The target is the transcriptional regulator MntR from Treponema, or possibly one domain of it: MYESGENYLETVLILQKEHDVVRSIDIARKLGVSKPSVSRAMGLLRQAGYIEMPENGPVFLTEKGRAEAERIYSRHCGLTSFLEKITGVSRAQAEENACRIEHIIDDDVFQGILNYMHTTLK

The starting binder is a nanobody (VHH): ELQLVESGGGLVQAGGSLTVSCAASGFDIEFFPMGWSRQAPGKERELVAYIGVSGSKTYEDTVKGRFTISRDNAKNTLYLQMNSLKPEDTAMYYCARLNYSNRRVLYWGQGTQVTVSG

Backbone model:
Amino acid sequence: MYESGENYLETVLILQKEHDVVRSIDIARKLGVSKPSVSRAMGLLRQAGYIEMPENGPVFLTEKGRAEAERIYSRHCGLTSFLEKITGVSRAQAEENACRIEHIIDDDVFQGILNYMHTTLK
Amino acid sequence: ELQLVESGGGLVQAGGSLTVSCAASGFDIEFFPMGWSRQAPGKERELVAYIGVSGSKTYEDTVKGRFTISRDNAKNTLYLQMNSLKPEDTAMYYCARLNYSNRRVLYWGQGTQVTVSG
Repeated sequence: MYESGENYLETVLILQKEHDVVRSIDIARKLGVSKPSVSRAMGLLRQAGYIEMPENGPVFLTEKGRAEAERIYSRHCGLTSFLEKITGVSRAQAEENACRIEHIIDDDVFQGILNYMHTTLK
Repeated sequence: ELQLVESGGGLVQAGGSLTVSCAASGFDIEFFPMGWSRQAPGKERELVAYIGVSGSKTYEDTVKGRFTISRDNAKNTLYLQMNSLKPEDTAMYYCARLNYSNRRVLYWGQGTQVTVSG
């Protein structure tokens, strides 16, 4: 999955925690992108089986989509905490950099970071 | 040192309810997907519920609608609320810490026995 698709999926997961119903406009506002851009991304994610979206209706994560969004969200949270702890920068700066890293890091590398934090930085 | 200590198991009549809990130490459950596996006599251990870092919950089909997984990050404790229990739910229940990407169980505790009679 490409980086922008991962950002959209993660955003749907986050918005589901804040809203009873997630719609394209909520995604557009959260990401600061145009509604046509969201519409194109949702179409691609639907074709790939990550979301369901009834015509002009709410966005729902499929089981596949939720699993992938959870994986990306875990990277986001873990990397933010890791960078904040090891560098001492603000949470905002750590989070911004975590967002850049979370889409390109390999699963085994990230798992290693989690294990290191658990045993060394506690 | 990493530890997962389950409690709250026991004997309960069919149709009854029971909550099992898991006290975690040596790591913060907030940052790991956590779950409950069970092993019935003569059966393989199976993951029946898990909760992701986001708080998103997933259930195996045979327990969906009857079981609720939850966690309290402040107490570092995982819970499984089991309602409408059936004799086939009889098993040793294990708290599990999961691999973040593929949900494979990496660690589990000693387990707590749940026995459903009737």

The site is a helical surface of MntR. Its middle is formed by target residues E70, R71, Y73, S74, C77 and G78. To one side lie L13, K17, E63, R66 and A67, and to the other S81, Q111, L114, M117 and H118. The nanobody starts with its CDR1 loop against target L114 and H118, CDR2 around E70 and Y73, and CDR3 beside R71. Residues are numbered sequentially along each chain, without an antibody numbering scheme. All structures and binding outcomes here are predicted, and none has been measured. Each candidate is compared with the working design, meaning the best one so far.

The first candidate, Y100F in CDR3, is predicted to boost binding greatly. The binder's tyrosine lies against target R71, S74, F110 and L114, and both touches and hydrogen-bonds to R75 and D107. Without the hydroxyl, the nanobody shifts and the ring rests on E70, R71 and S74. Binder F27 and D28 gain hydrogen bonds to target H118, while some packing by F27, F31 and V53 is lost. A purely nonpolar ring may let the whole binder settle better, which would outweigh the tyrosine's hydrogen bonds. Y100F enters the working design.

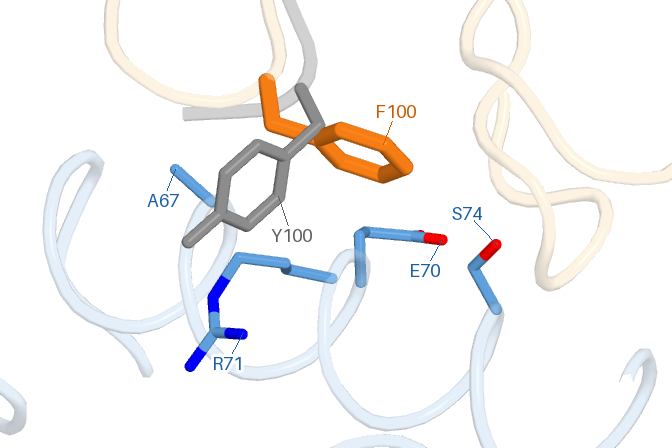
Y100F beside target E70, R71 and S74, with the old binder laid onto the new pose, the old side chain gray, the new one orange and target residues blue. Each close-up shows one of several predicted models, with close polar atoms joined by dashes; some don't hold up in repeat predictions, and the text doesn't count them.

D28S, in CDR1, comes out behind in the prediction. The binder's aspartate both hydrogen-bonds to target H118 and packs against it. Serine keeps a hydrogen bond but loses the packing, so the extra reach of aspartate, or perhaps its charge, seems useful beside the histidine ring.

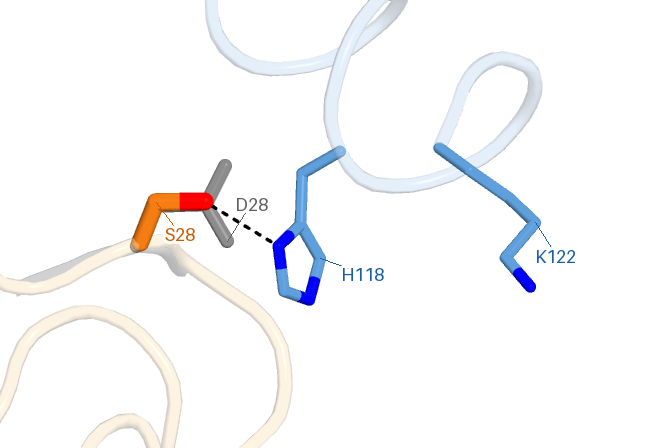
D28S with target H118 and K122.

At the same position, D28F is expected to reduce affinity. Phenylalanine lies against target M117 and H118, but its side chain cannot supply the hydrogen bond. Read alongside serine, this suggests that the position needs polar bonding and close contact together. Aspartate offers both and stays.

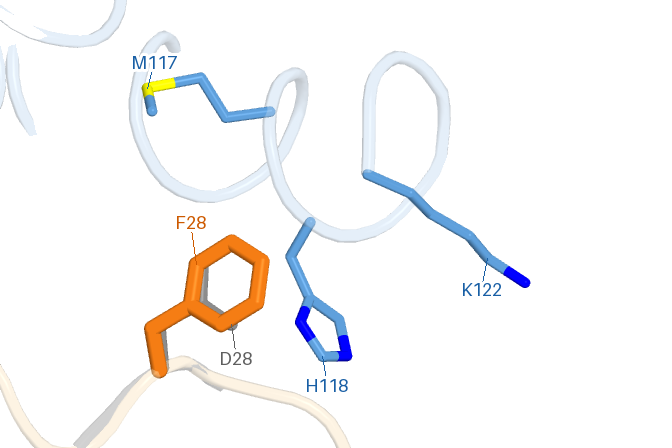
D28F with target M117, H118 and K122.

V53K, in CDR2, is predicted to be strongly deleterious. The binder's valine nestles against target Y73 and S74 while its backbone hydrogen-bonds to E70. With lysine, the nanobody has no reliable placement, so there are no new contacts to read. A long, charged chain is plausibly hard to accommodate where a compact, nonpolar one sits close to the helix.

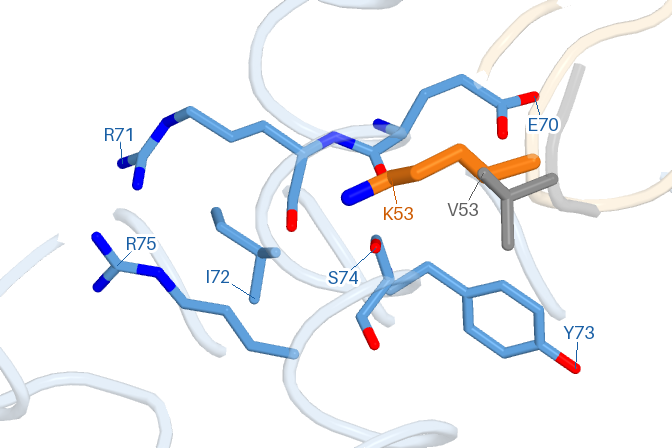
V53K laid onto the earlier design's pose, with target residues E70 through R75.

The V53N candidate falls far behind in the prediction. Asparagine is much nearer to valine in size, yet the way this variant sits on the target is also uncertain. Length alone is therefore an unlikely explanation, and a polar amide probably substitutes poorly for valine's methyl groups against target Y73.

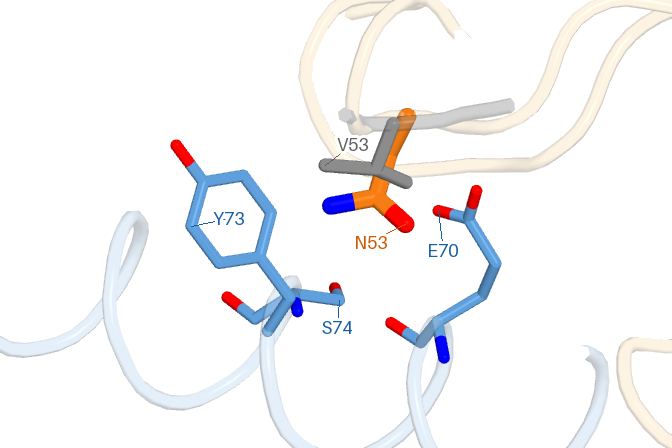
V53N with target E70, Y73 and S74.

Back in CDR3, F100D is expected to reduce affinity sharply. The binder's ring covers target E70, R71 and S74, and no convincing complex emerges with aspartate in its place. R71 might look like a partner for an acid, but E70 is adjacent and could repel it. Charged residues also have hydrocarbon stems, which a ring can cover far better than a short carboxylate can.

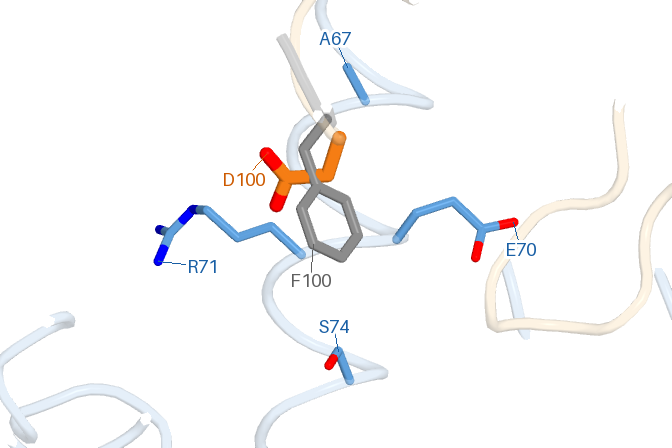
F100D laid onto the earlier design's pose, with target A67, E70, R71 and S74.

F27H, in CDR1, is predicted to diminish binding greatly. Binder F27 engages target H118 through a backbone hydrogen bond, whereas histidine only grazes N115 and H118. A backbone contact can still depend on its side chain, and phenylalanine may support the loop shape that presents this one.

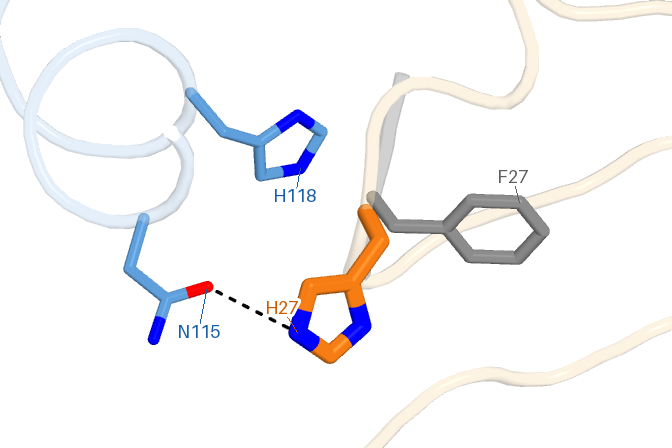
F27H with target N115 and H118.

Further along CDR1, F31L comes out far behind in the prediction. Binder F31 spans target C77, G78, L114 and M117, and its backbone hydrogen-bonds to S74. The leucine variant cannot be placed with confidence. Because G78 has no side chain, it likely leaves a shallow hollow that a broad, flat ring fills better than a branched chain.

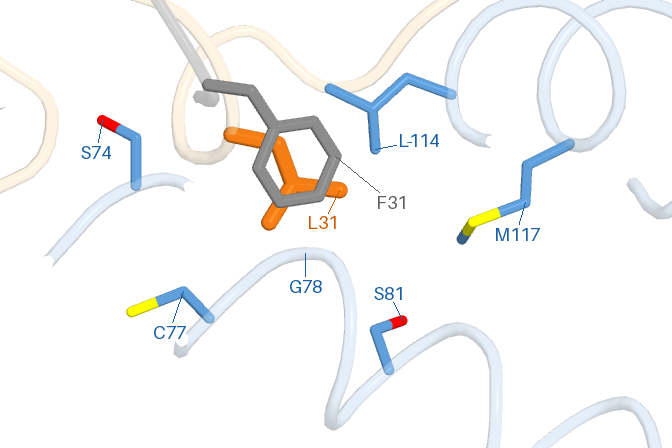
F31L with target S74, C77, G78, L114 and M117.

Its neighbor's substitution, F32I, is predicted to be highly deleterious. The binder's phenylalanine leans on target L114, while isoleucine makes no lasting contact, and the backbone hydrogen bond from binder G26 to target H118 also disappears. Isoleucine is hydrophobic too, but apparently lacks the reach or shape to keep the loop seated.

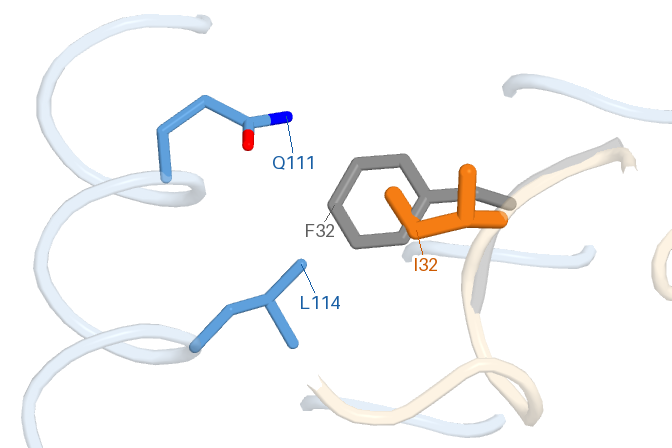
F32I with target Q111 and L114.

G26Q, at the start of CDR1, is predicted to be neutral. Glutamine preserves the backbone hydrogen bond that glycine makes to target H118, and its side chain adds no contact. The position seems to have room for it without putting it to use, and the working design keeps glycine.

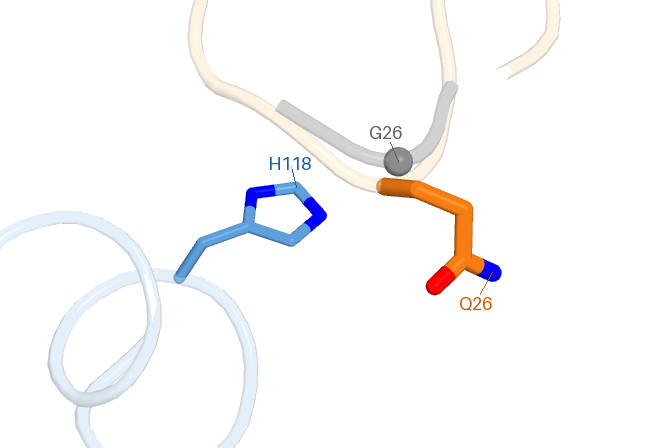
G26Q with target H118.

In CDR2, V53F is expected to reduce affinity severely. Valine's fit against target E70, Y73 and S74 gives way to a complex too uncertain to interpret. Since phenylalanine is nonpolar, the likely difficulty is bulk, which could hold the binder's backbone away from E70.

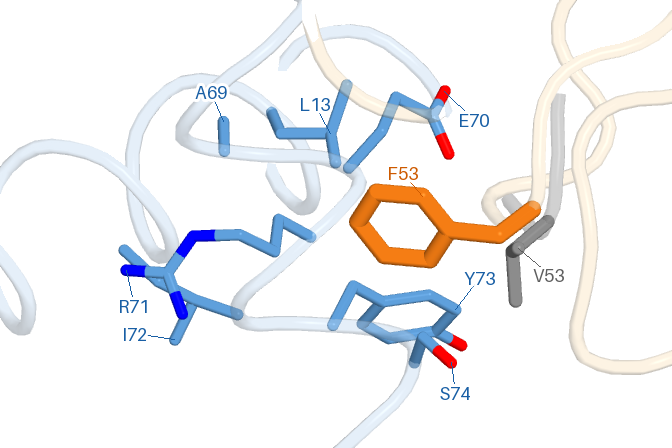
V53F laid onto the earlier design's pose, near target L13, E70, Y73 and S74.

With F32D in CDR1, the candidate lands far behind in the prediction. The aspartate leaves target L114 and instead touches and hydrogen-bonds to H118. Binder G26, F27 and D28 all lose their hydrogen bonds to that histidine, although F27, F31 and V53 pick up some packing. As with isoleucine, losing the ring on L114 appears to disturb the rest of CDR1.

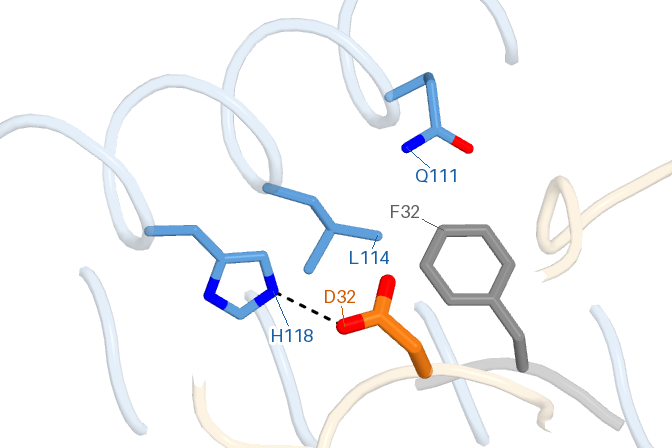
F32D with target Q111, L114 and H118.

V53Y is predicted to diminish binding steeply. Where valine tucks against target Y73 and S74, tyrosine yields no trustworthy arrangement. Taken with lysine, asparagine and phenylalanine, it suggests that binder position 53 needs to be both small and nonpolar.

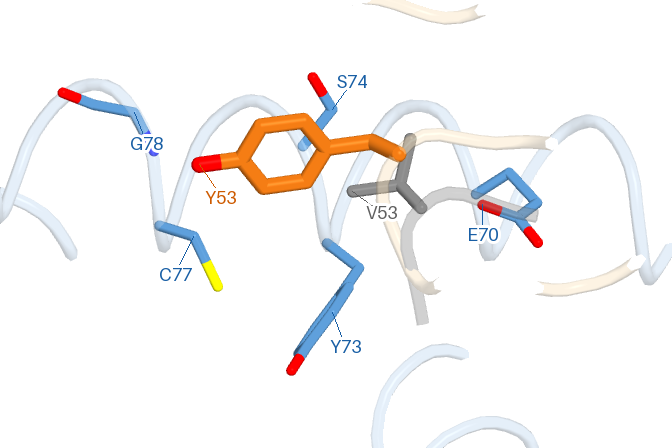
V53Y with target E70, Y73, S74 and C77.

One residue earlier in CDR2, G52W is expected to enhance affinity. The binder's glycine only brushes target E70, whereas tryptophan lies across R66, A67 and E70. Binder S56 also gains a hydrogen bond to target R66, and binder R103 comes into contact with E63. The indole probably fills unused space over the small A67, between the stems of its longer neighbors. G52W joins Y100F in the working design.

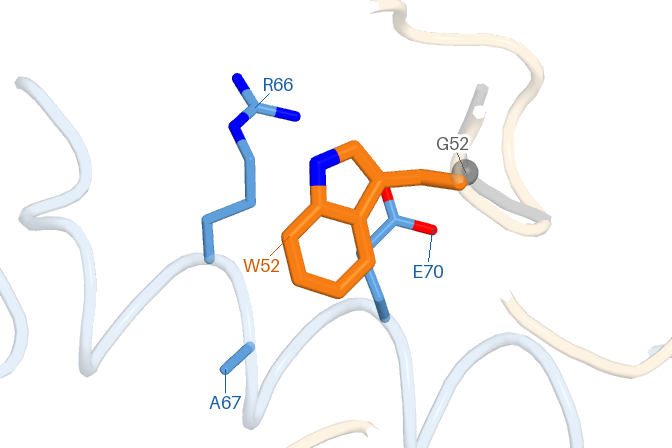
G52W with target R66, A67 and E70.

F31L, now tried with W52 present, is predicted to be strongly deleterious. Removing the ring from target C77, G78, L114 and M117 again leaves the nanobody without a dependable placement. The added packing in CDR2 does not seem to compensate for this part of CDR1, so F31 stays.

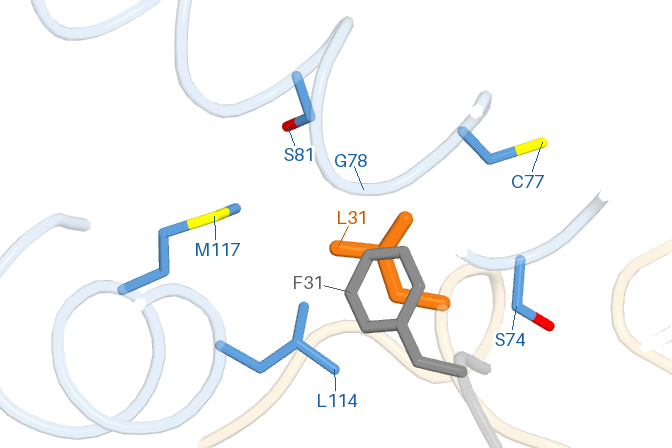
F31L in the W52 background, with target C77, G78, L114 and M117.

S56A, in CDR2, comes out ahead in the prediction. The binder's serine hydrogen-bonds to target R66, while alanine makes only glancing contact with R66 and E70. These contacts do not explain the gain, though an exposed hydrogen bond is often worth little because water competes for both partners. S56A is carried forward.

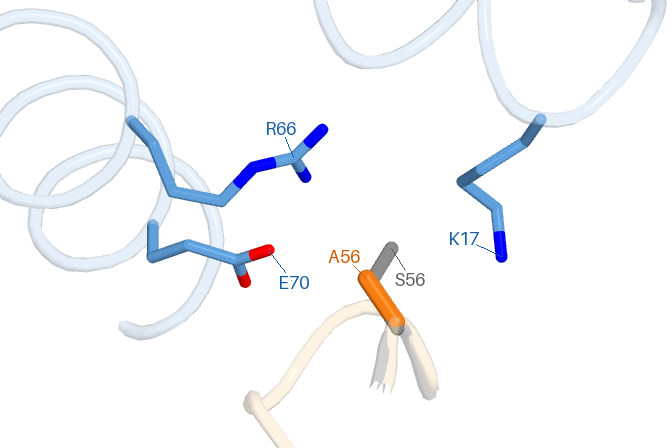
S56A with target K17, R66 and E70.

The best design overall is G52W/S56A/Y100F, which comes out far ahead of the start in the prediction: ELQLVESGGGLVQAGGSLTVSCAASGFDIEFFPMGWSRQAPGKERELVAYIWVSGAKTYEDTVKGRFTISRDNAKNTLYLQMNSLKPEDTAMYYCARLNFSNRRVLYWGQGTQVTVSG

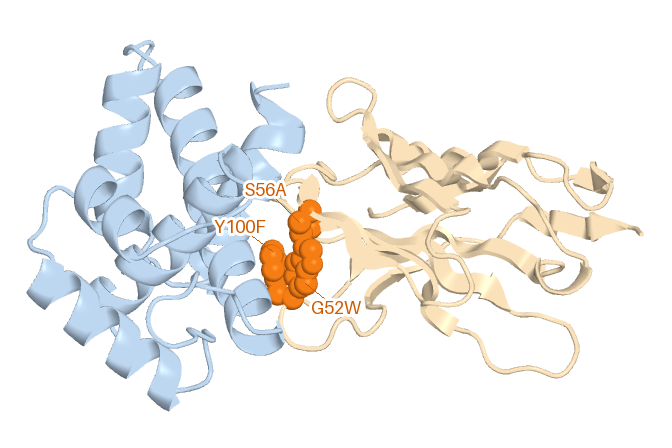
The whole final complex, with the target pale blue, the binder pale orange and the side chains of G52W/S56A/Y100F as orange spheres.

Against this surface of MntR, the predictions favor aromatic side chains laid over the helices, supported by hydrogen bonds to target E70 and H118. In CDR1 they favor phenylalanine at binder position 31, across target C77, G78, L114 and M117, and at 32, against L114. Target H118 is held by the backbone of binder positions 26 and 27 and by aspartate at 28. Phenylalanine is preferred at 27, while 26 accepts either glycine or glutamine.

In CDR2, the preferred pattern is a large tryptophan at 52, over target R66, A67 and E70, next to a compact valine at 53, with alanine at 56. In CDR3, it is phenylalanine at 100, against target E70, R71 and S74. In the final model, binder S54 also touches target L13 and Y73 and hydrogen-bonds to K17 and E70, and binder R103 forms a salt bridge with E63, although no candidate tests either position.

The predictions disfavor bulky or polar residues at binder position 53, a hydroxyl or an acid at 100, giving up either packing or hydrogen bonding at 28, and the tested replacements for the phenylalanines at 27, 31 and 32, even the hydrophobic ones.